# Mutating a minibinder against a glycolipid-binding domain protein

The target, a glycolipid-binding domain-containing protein from Hyphomicrobiales: MQPVTIYWRRTDVSGLERLSISPTRDTAKGVIINVENGGAEVRHHWQFTDCWQVLKLTMQRCDSKGDYQVQIARQGQGWTVNGKERQDLDGAELVDLSFTPFCNTFPIFRMLNGKLKTAAFDLVYLDGDTLDVSRSRQAYDHLGAGHFRYRDLGLSSGFQAQLRVDSHGLVTSSSNVWK

The starting binder, 77 residues long: MSRYDWDVQRYENVDVSPEADEKAERIFEEFERAFIREAKEFAKRHGGDDREAVTKRLSRLLDRFEERFERVIEENR

Co-folded model of the target and the binder:
Amino acid sequence: MQPVTIYWRRTDVSGLERLSISPTRDTAKGVIINVENGGAEVRHHWQFTDCWQVLKLTMQRCDSKGDYQVQIARQGQGWTVNGKERQDLDGAELVDLSFTPFCNTFPIFRMLNGKLKTAAFDLVYLDGDTLDVSRSRQAYDHLGAGHFRYRDLGLSSGFQAQLRVDSHGLVTSSSNVWK
Amino acid sequence: MSRYDWDVQRYENVDVSPEADEKAERIFEEFERAFIREAKEFAKRHGGDDREAVTKRLSRLLDRFEERFERVIEENR
């Protein structure tokens, strides 16, 4: 079985991402090159179950000012951030990132397998610029034929987006709408 | 979800040979190193004062890379 590789391009400013999902479908690696803020490279590495439940995320940023790393790992019913328990994140199911569309595949995959028309999730949110890790909430509506509506119910409440996905659950188009 | 406008209106699920994928990864890695080196060099010379010039320089570098990268993918499908 071959790896799944996808390339995404930013349309707001200059930026590019290469993302690969392992042949065993339990790890993924993404590399992002962004021009903003004097240039940055962001690497993100995922470990997850065959049901697309996130076990660990490592994010590494390299920019003109230095190198930074954040590790988010599931531990029992909770999560650690850089090895330290975060009780405010207990019960969150997803890890969501400010800087890649890949994180949307996790809830979408589960909704497709469960044949869910709508679902809401608590999540661990990592802001790739500030490196802040916080709790948020989001919902998805399956509109048919690989078309989903994303609704932010937490940190950016009122934000919505339309998403289309491929057969792997990877985002192939999105259209952002603020309400 | 990404708060950037990734607005992923163009997507390549690259169904290419293992050899093409390896070649694409190699040129991407070469570019990563060059890009970060350029960004750090600009930071040294400008002390962070000329962000518009840095952005313009790096945008041109990325544009040239993207052209080469797309060609490699298409020619090696």
């Amino acid at each position: 079985m071959q790896p799944v590789t996808i390339y995404w391009r930013r349309t707001d400013v200059s930026g590019l991402e290469r993302l690969s999902i392992s042949p065993t479908r339990d790890t993924a690696k993404g590399v992002i090159i962004n021009v903003e803020n004097g240039g940055a490279e962001v690497r993100h590495h995922w470990q997850f179950t065959d049901c697309w439940q996130v076990l660990k995320l490592t994010m590494q940023r390299c920019d003109s000012k230095g190198d930074y790393q954040v590790q988010i790992a599931r531990q029992g019913q909770g999560w650690t951030v850089n090895g330290k328990e975060r009780q405010d994140l207990d019960g969150a199911e997803l890890v969501d990132l400010s800087f890649t569309p890949f994180c949307n595949t996790f809830p979408i995959f589960r909704m497709l397998n469960g044949k869910l028309k709508t679902a809401a999730f608590d999540l661990v949110y990592l802001d790739g610029d500030t490196l802040d890790v916080s709790r948020s909430r989001q919902a998805y509506d399956h509109l048919g034929a690989g078309h989903f509506r994303y609704r932010d119910l937490g940190l950016s409440s009122g934000f919505q987006a339309q998403l289309r996905v491929d057969s792997h659950g990877l985002v192939t188009s999105s259209s952002n709408v603020w309400k | 979800m990404s708060r950037y406008d990734w607005d992923v209106q163009r997507y390549e699920n690259v169904d290419v040979s293992p050899e093409a994928d390896e070649k694409a990864e190699r040129i991407f890695e070469e570019f990563e190193r060059a890009f970060i080196r350029e960004a750090k060099e600009f930071a040294k010379r400008h002390g962070g004062d000329d962000r518009e010039a840095v952005t313009k320089r790096l945008s041109r570098l990325l544009d040239r890379f993207e052209e080469r990268f797309e060609r490699v993918i298409e020619e090696n499908r």

The site was built largely of β-strands and their connecting loops. The binder's N-terminal loop and short strand lay near target residues W8 to T11 and D96 to P101, while its two helices covered a patch that included target L16, V31, I33 and V35. All structures here were computed, and the binding outcomes were predicted from those models, with nothing measured.

Each mutant was made from the best design up to that point, called the parent. Mutations always refer to the binder.

## Helix 1 and the N-terminal loop

The first mutant combined D21Q and K40N in helix 1, where D21 had formed a salt bridge with target R18 and K40 had rested against target S64. On this prediction, the pair made little difference to binding, and the parent was kept. Neither amide found a lasting partner, which suggested that the original contacts had contributed little.

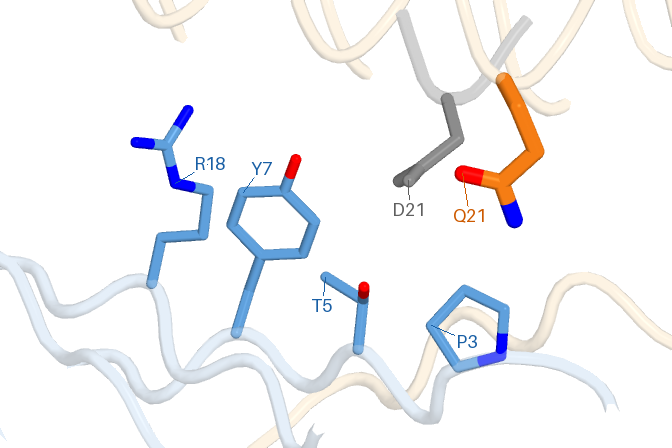
D21Q near target Y7 and R18, with the old side chain gray, the new one orange and target residues blue. Each close-up shows one of several predicted models, with close polar atoms joined by dashes; some don't hold up in repeat predictions, and the text doesn't count them.

D7N removed a charge from the N-terminal loop, where the aspartate had leaned on target T11. The predicted effect was an improvement, and this mutant became the parent. N7 hydrogen-bonded through its backbone to target T11, and also bonded to target D12 and the backbone of target N176. The binder settled into a different position, with its W6 in a pocket that its M1 had occupied in the starting design. An amide can donate hydrogen bonds to a carboxylate that would repel aspartate, which probably let the loop lie beside target D12.

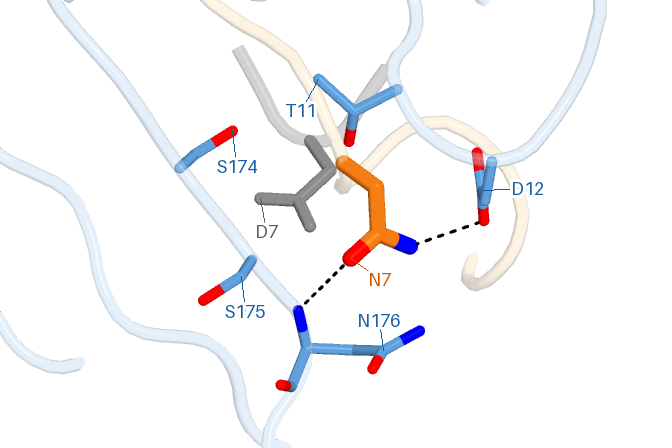
D7N with target T11, D12 and N176.

W6L and F65I replaced aromatic rings with aliphatic side chains. W6 had sat among target N104, Y150, F159, A161, L163 and N176, and F65, in helix 2, had touched target L16. Modelled with the target, this mutant appeared to bind far more weakly, and it was dropped. L6 lay outside the pocket, against target R10 and F99 to P101, while I65 lost hold of target L16. Either the rearranged loop or the lost helix contact could have been responsible.

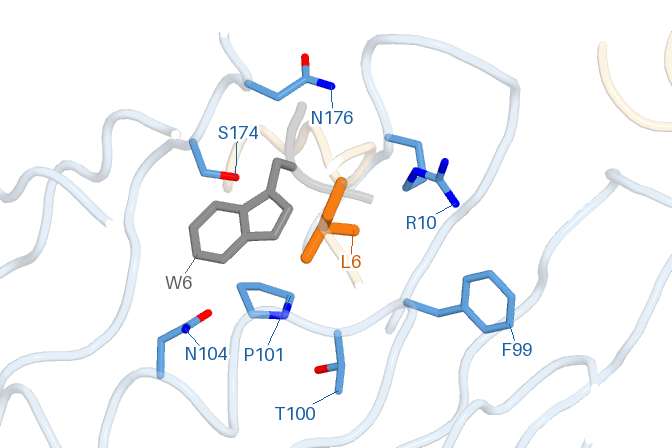
W6L with target R10, F99, P101, N104 and N176.

## The helical face and the short strand

E29L and S59L put a leucine in each helix. E29 had made no lasting contact with the target, and S59 had only grazed target S14 and V35. The computed outcome was a gain over the parent, and both were carried forward. L59 packed against target V35, a natural partner for a nonpolar side chain, while L29 stayed clear of the target. The added packing was a plausible explanation, although an effect of L29 on the binder's own helix could not be excluded.

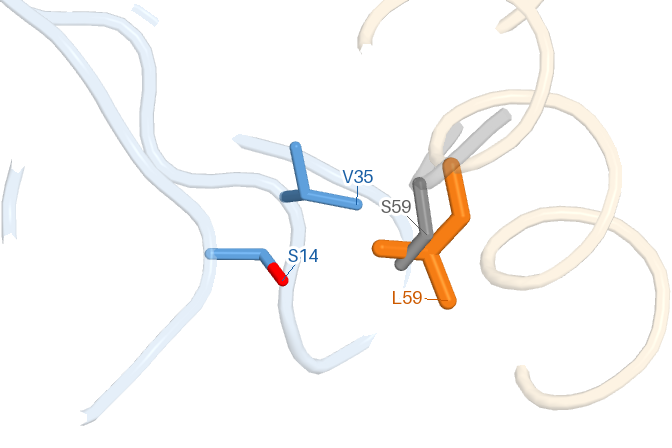
S59L with target S14 and V35.

F28L altered a helix 1 residue whose ring had spanned target Y7, L16, R18 and V31. With leucine in place, predicted binding was far weaker than the parent's, and the phenylalanine was kept. L28 retained only target R18, the binder moved, and even its distant D5 and W6 lost contacts. Leucine was hydrophobic but apparently too small to cover this patch and hold the helix in position.

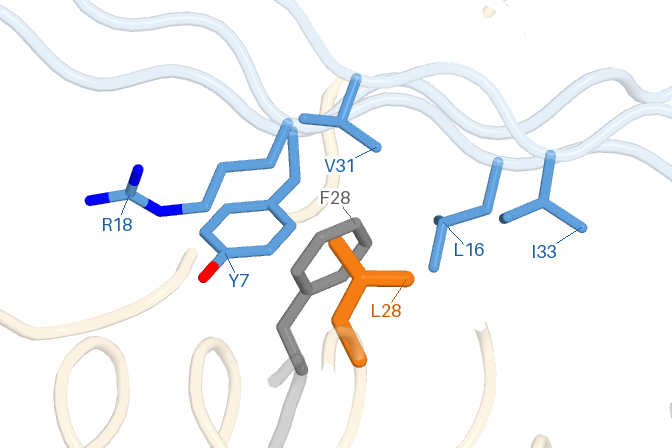
F28L with target Y7, L16, R18, V31 and I33.

Q9E and A39L came next. Q9, in the short strand, had paired its backbone with target R9 and hydrogen-bonded to the backbone of target T172. A39, in helix 1, had just brushed target G38. According to the prediction, this mutant bound better, and it became the parent. E9 kept the strand pairing, added a salt bridge to target R9 and touched target T11, while L39 reached target G39, A40 and C62. A complementary charge and fuller packing could each have helped, and neither was tested alone.

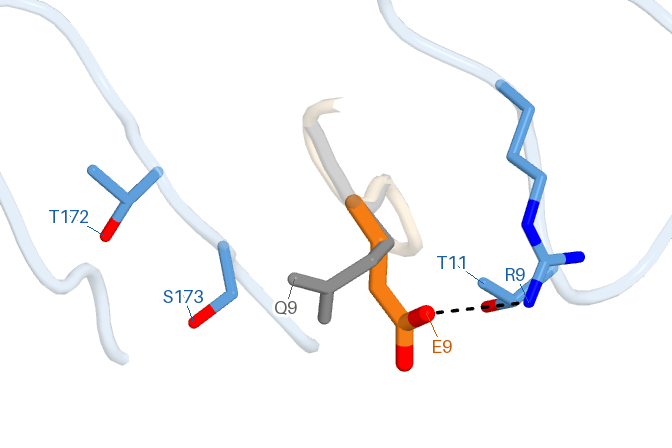
Q9E with target R9, T11 and T172.

## The loop and its pocket

S2N and W6Y both lay in the N-terminal loop. S2 had skimmed target S98 and Y125, and W6 had filled the pocket lined by target Y150, F159, A161 and L163. The pair was predicted to leave binding about the same, and was not adopted. N2 hydrogen-bonded to target Y125. Y6 stayed in the pocket and hydrogen-bonded to target N104, so a smaller ring seemed able to stand in for the indole.

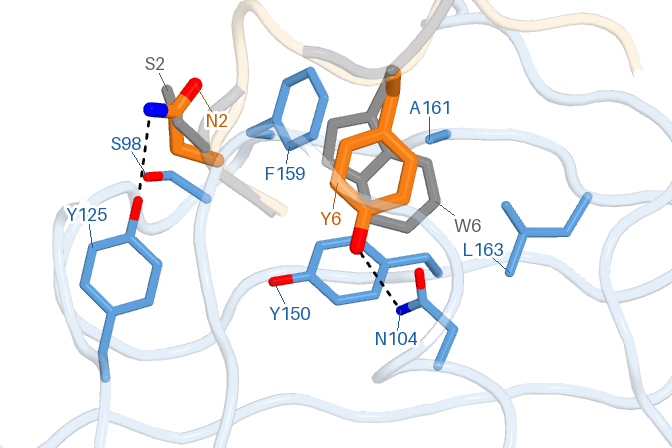
W6Y and S2N with target N104, Y125, Y150 and F159.

W6S removed that ring altogether, at a residue whose backbone had also bonded to target S174 and S175. Judged against the parent, the computed effect was neutral, and W6 stayed. S6 still touched target F159 and kept the backbone bonds, while binder M1 moved over to target N104 and Y150. The backbone bonds, perhaps helped by methionine partly refilling the pocket, seemed sufficient. This cast more suspicion on F65I in the earlier W6L mutant, though leucine might have disturbed the loop in a way serine did not.

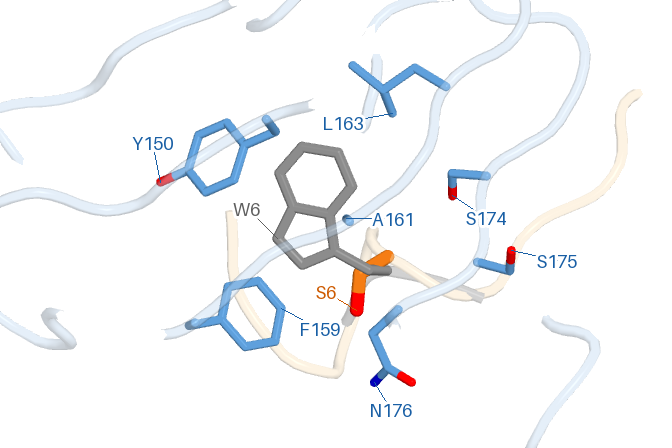
W6S with target Y150, F159, S174 and S175.

D5N neutralized a loop residue that had formed a salt bridge with target R10 and a hydrogen bond to the backbone of target F99. In the model it seemed no different as a binder, and the parent stood. N5 hydrogen-bonded to target R10 and the backbone of target S98, so neutral polar contacts apparently served as well as the charge pair.

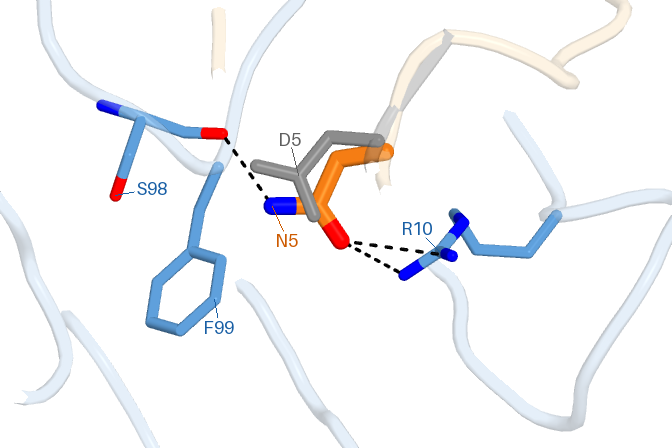
D5N with target R10, S98 and F99.

## Charged residues on the helices

D49E lengthened an acidic side chain in helix 2 that had no persistent contact with the target. The predicted outcome was a wash, and the mutation was not kept. E49 found no partner either, as might be expected of a conservative change away from the interface.

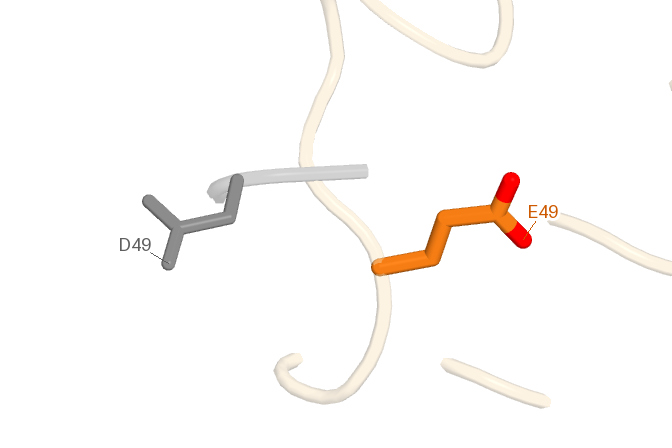
D49E, with the old binder laid onto the new pose and no target residue close enough to draw.

K40R exchanged basic residues in helix 1, where the parent's lysine formed a salt bridge with target D67. With arginine there, modelled binding was about the same, and K40 was retained. R40 made the same bridge, so the broader guanidinium group seemed to offer nothing extra.

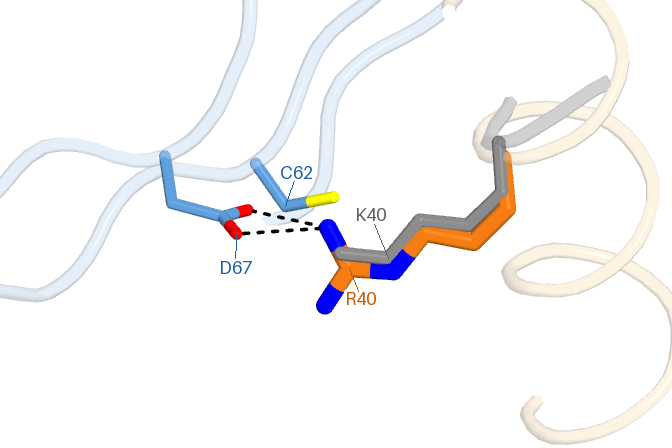
K40R with target C62 and D67.

## Helix packing around target I33 and V35

W6S was then paired with F35H. Alongside the pocket contacts of W6, this altered a helix 1 ring that had lain on target I33, G39 and A40. The mutant was predicted to bind worse and was discarded. S6 again touched target F159. H35 kept target I33 and A40 and hydrogen-bonded to the backbone of target N34, but lost target G39. Since W6S alone had been neutral, F35H was the likelier cause, with a new hydrogen bond perhaps failing to repay the burial of a polar ring.

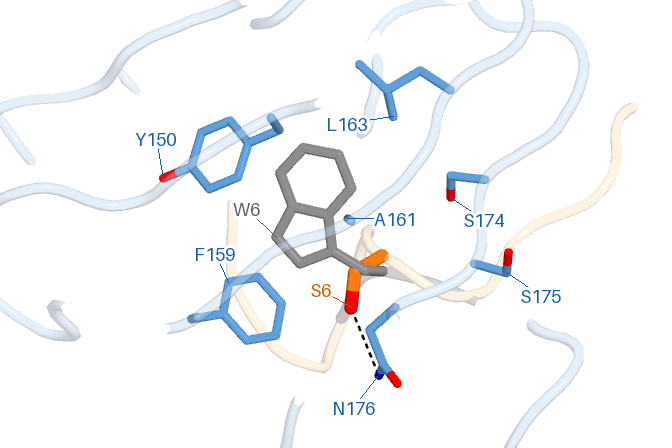
W6S with target Y150, F159, S175 and N176.

L62V shortened a helix 2 side chain that had contacted target S14, L16 and V35. On this prediction binding hardly changed, and the parent remained. V62 held only target L16, which suggested that a smaller nonpolar residue could suffice here.

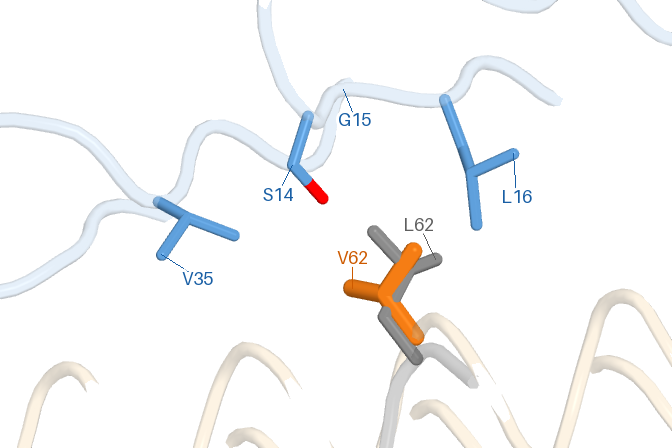
L62V with target S14, L16 and V35.

T55F and L62A enlarged one helix 2 residue and shrank another. T55 had hydrogen-bonded to the backbone of target G38, and L62 had bridged target S14, L16 and V35. The computed effect was a reduction in binding, so neither was kept. F55 lay against target V13, V35 and E36 without that hydrogen bond, while A62 only grazed target S14 and V35. Unlike valine, alanine lost target L16, which may have mattered, but the bulky F55 could equally have been at fault.

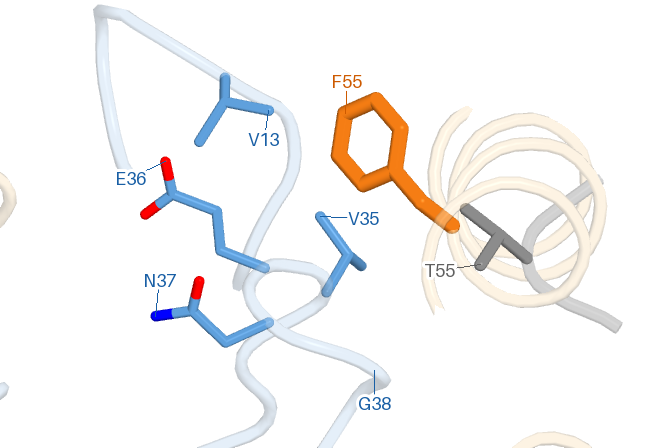
T55F with target V13, V35, E36 and G38.

Another mutant joined W6S, at the pocket residue, to F31H, whose original ring in helix 1 had rested on target I33. Its model indicated a far weaker binder, and it was set aside. S6 behaved much as it had alone, whereas H31 made no lasting contact with the target. That pointed to F31H, presumably because a polar imidazole suited the isoleucine surface poorly, although the two mutations might have compounded each other.

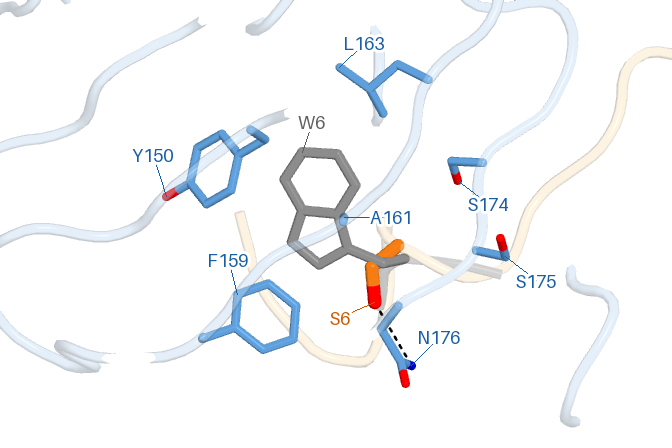
W6S with target Y150, F159, S174 and S175.

## Contacts near target Y125 and R18

S2Y placed a large ring in the loop, where serine had lightly touched target S98 and Y125. The predicted result was essentially a tie with the parent, which was kept. Y2 merely brushed target Y125, so the extra bulk apparently found little to grip.

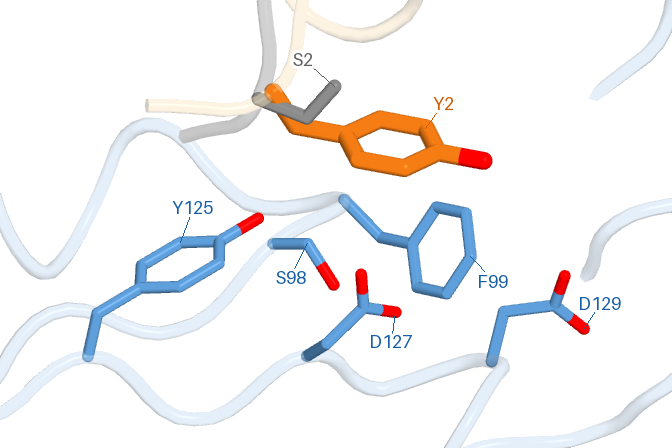
S2Y with target S98, F99 and Y125.

E25Q removed the charge from a helix 1 residue that had lain against target R18 and formed a salt bridge with it. According to the prediction, it bound much like the parent, and it was not adopted. Q25 stayed against target R18 and hydrogen-bonded to it, seemingly an adequate substitute.

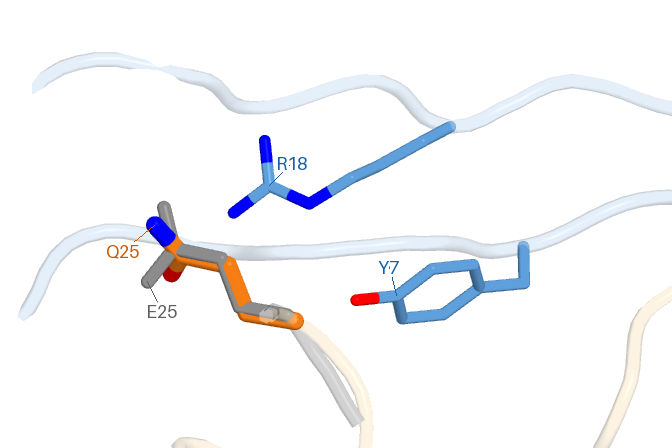
E25Q with target Y7 and R18.

## What the target favors

The best design overall was the Q9E and A39L mutant, which also carried D7N, E29L and S59L. It was predicted to bind far better than the starting design, with a confidently modelled interface.

Its sequence: MSRYDWNVERYENVDVSPEADEKAERIFLEFERAFIRELKEFAKRHGGDDREAVTKRLLRLLDRFEERFERVIEENR

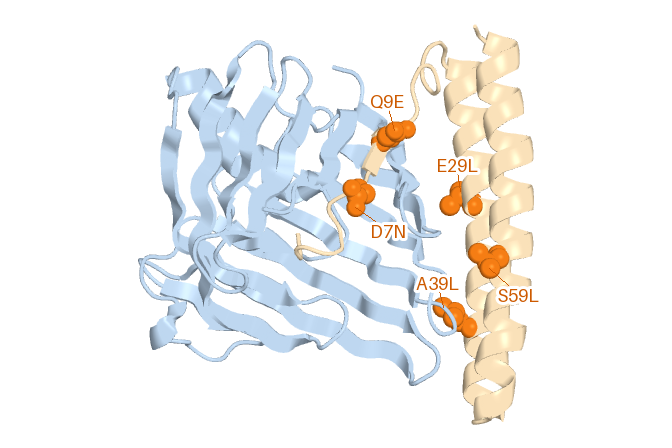
The final complex, with the target pale blue, the binder pale orange and side chains that differ from the start as orange spheres.

The predictions favored a broad nonpolar helical face over target Y7, L16, V31, I33 and V35. The clearest requirement was a large ring at binder position 28, with phenylalanine also apparently preferred at 31 and 35, and possibly at 65. Leucines at binder positions 39 and 59 extended this face, although each arrived with another mutation. Position 62 accepted leucine or valine.

Along the loop and strand, the models favored backbone hydrogen bonds to the target, a neutral amide at binder position 7 beside target D12, and possibly an acid at 9 facing target R9. Binder position 6 tolerated tryptophan, tyrosine or serine, all of which kept the backbone paired with target S175. Changes at binder positions 2, 5, 21, 25, 40 and 49 made little predicted difference, even when they removed a salt bridge.

The changes to avoid, on these predictions, were shrinking binder F28, putting polar rings against target I33, and the combinations W6L with F65I and T55F with L62A.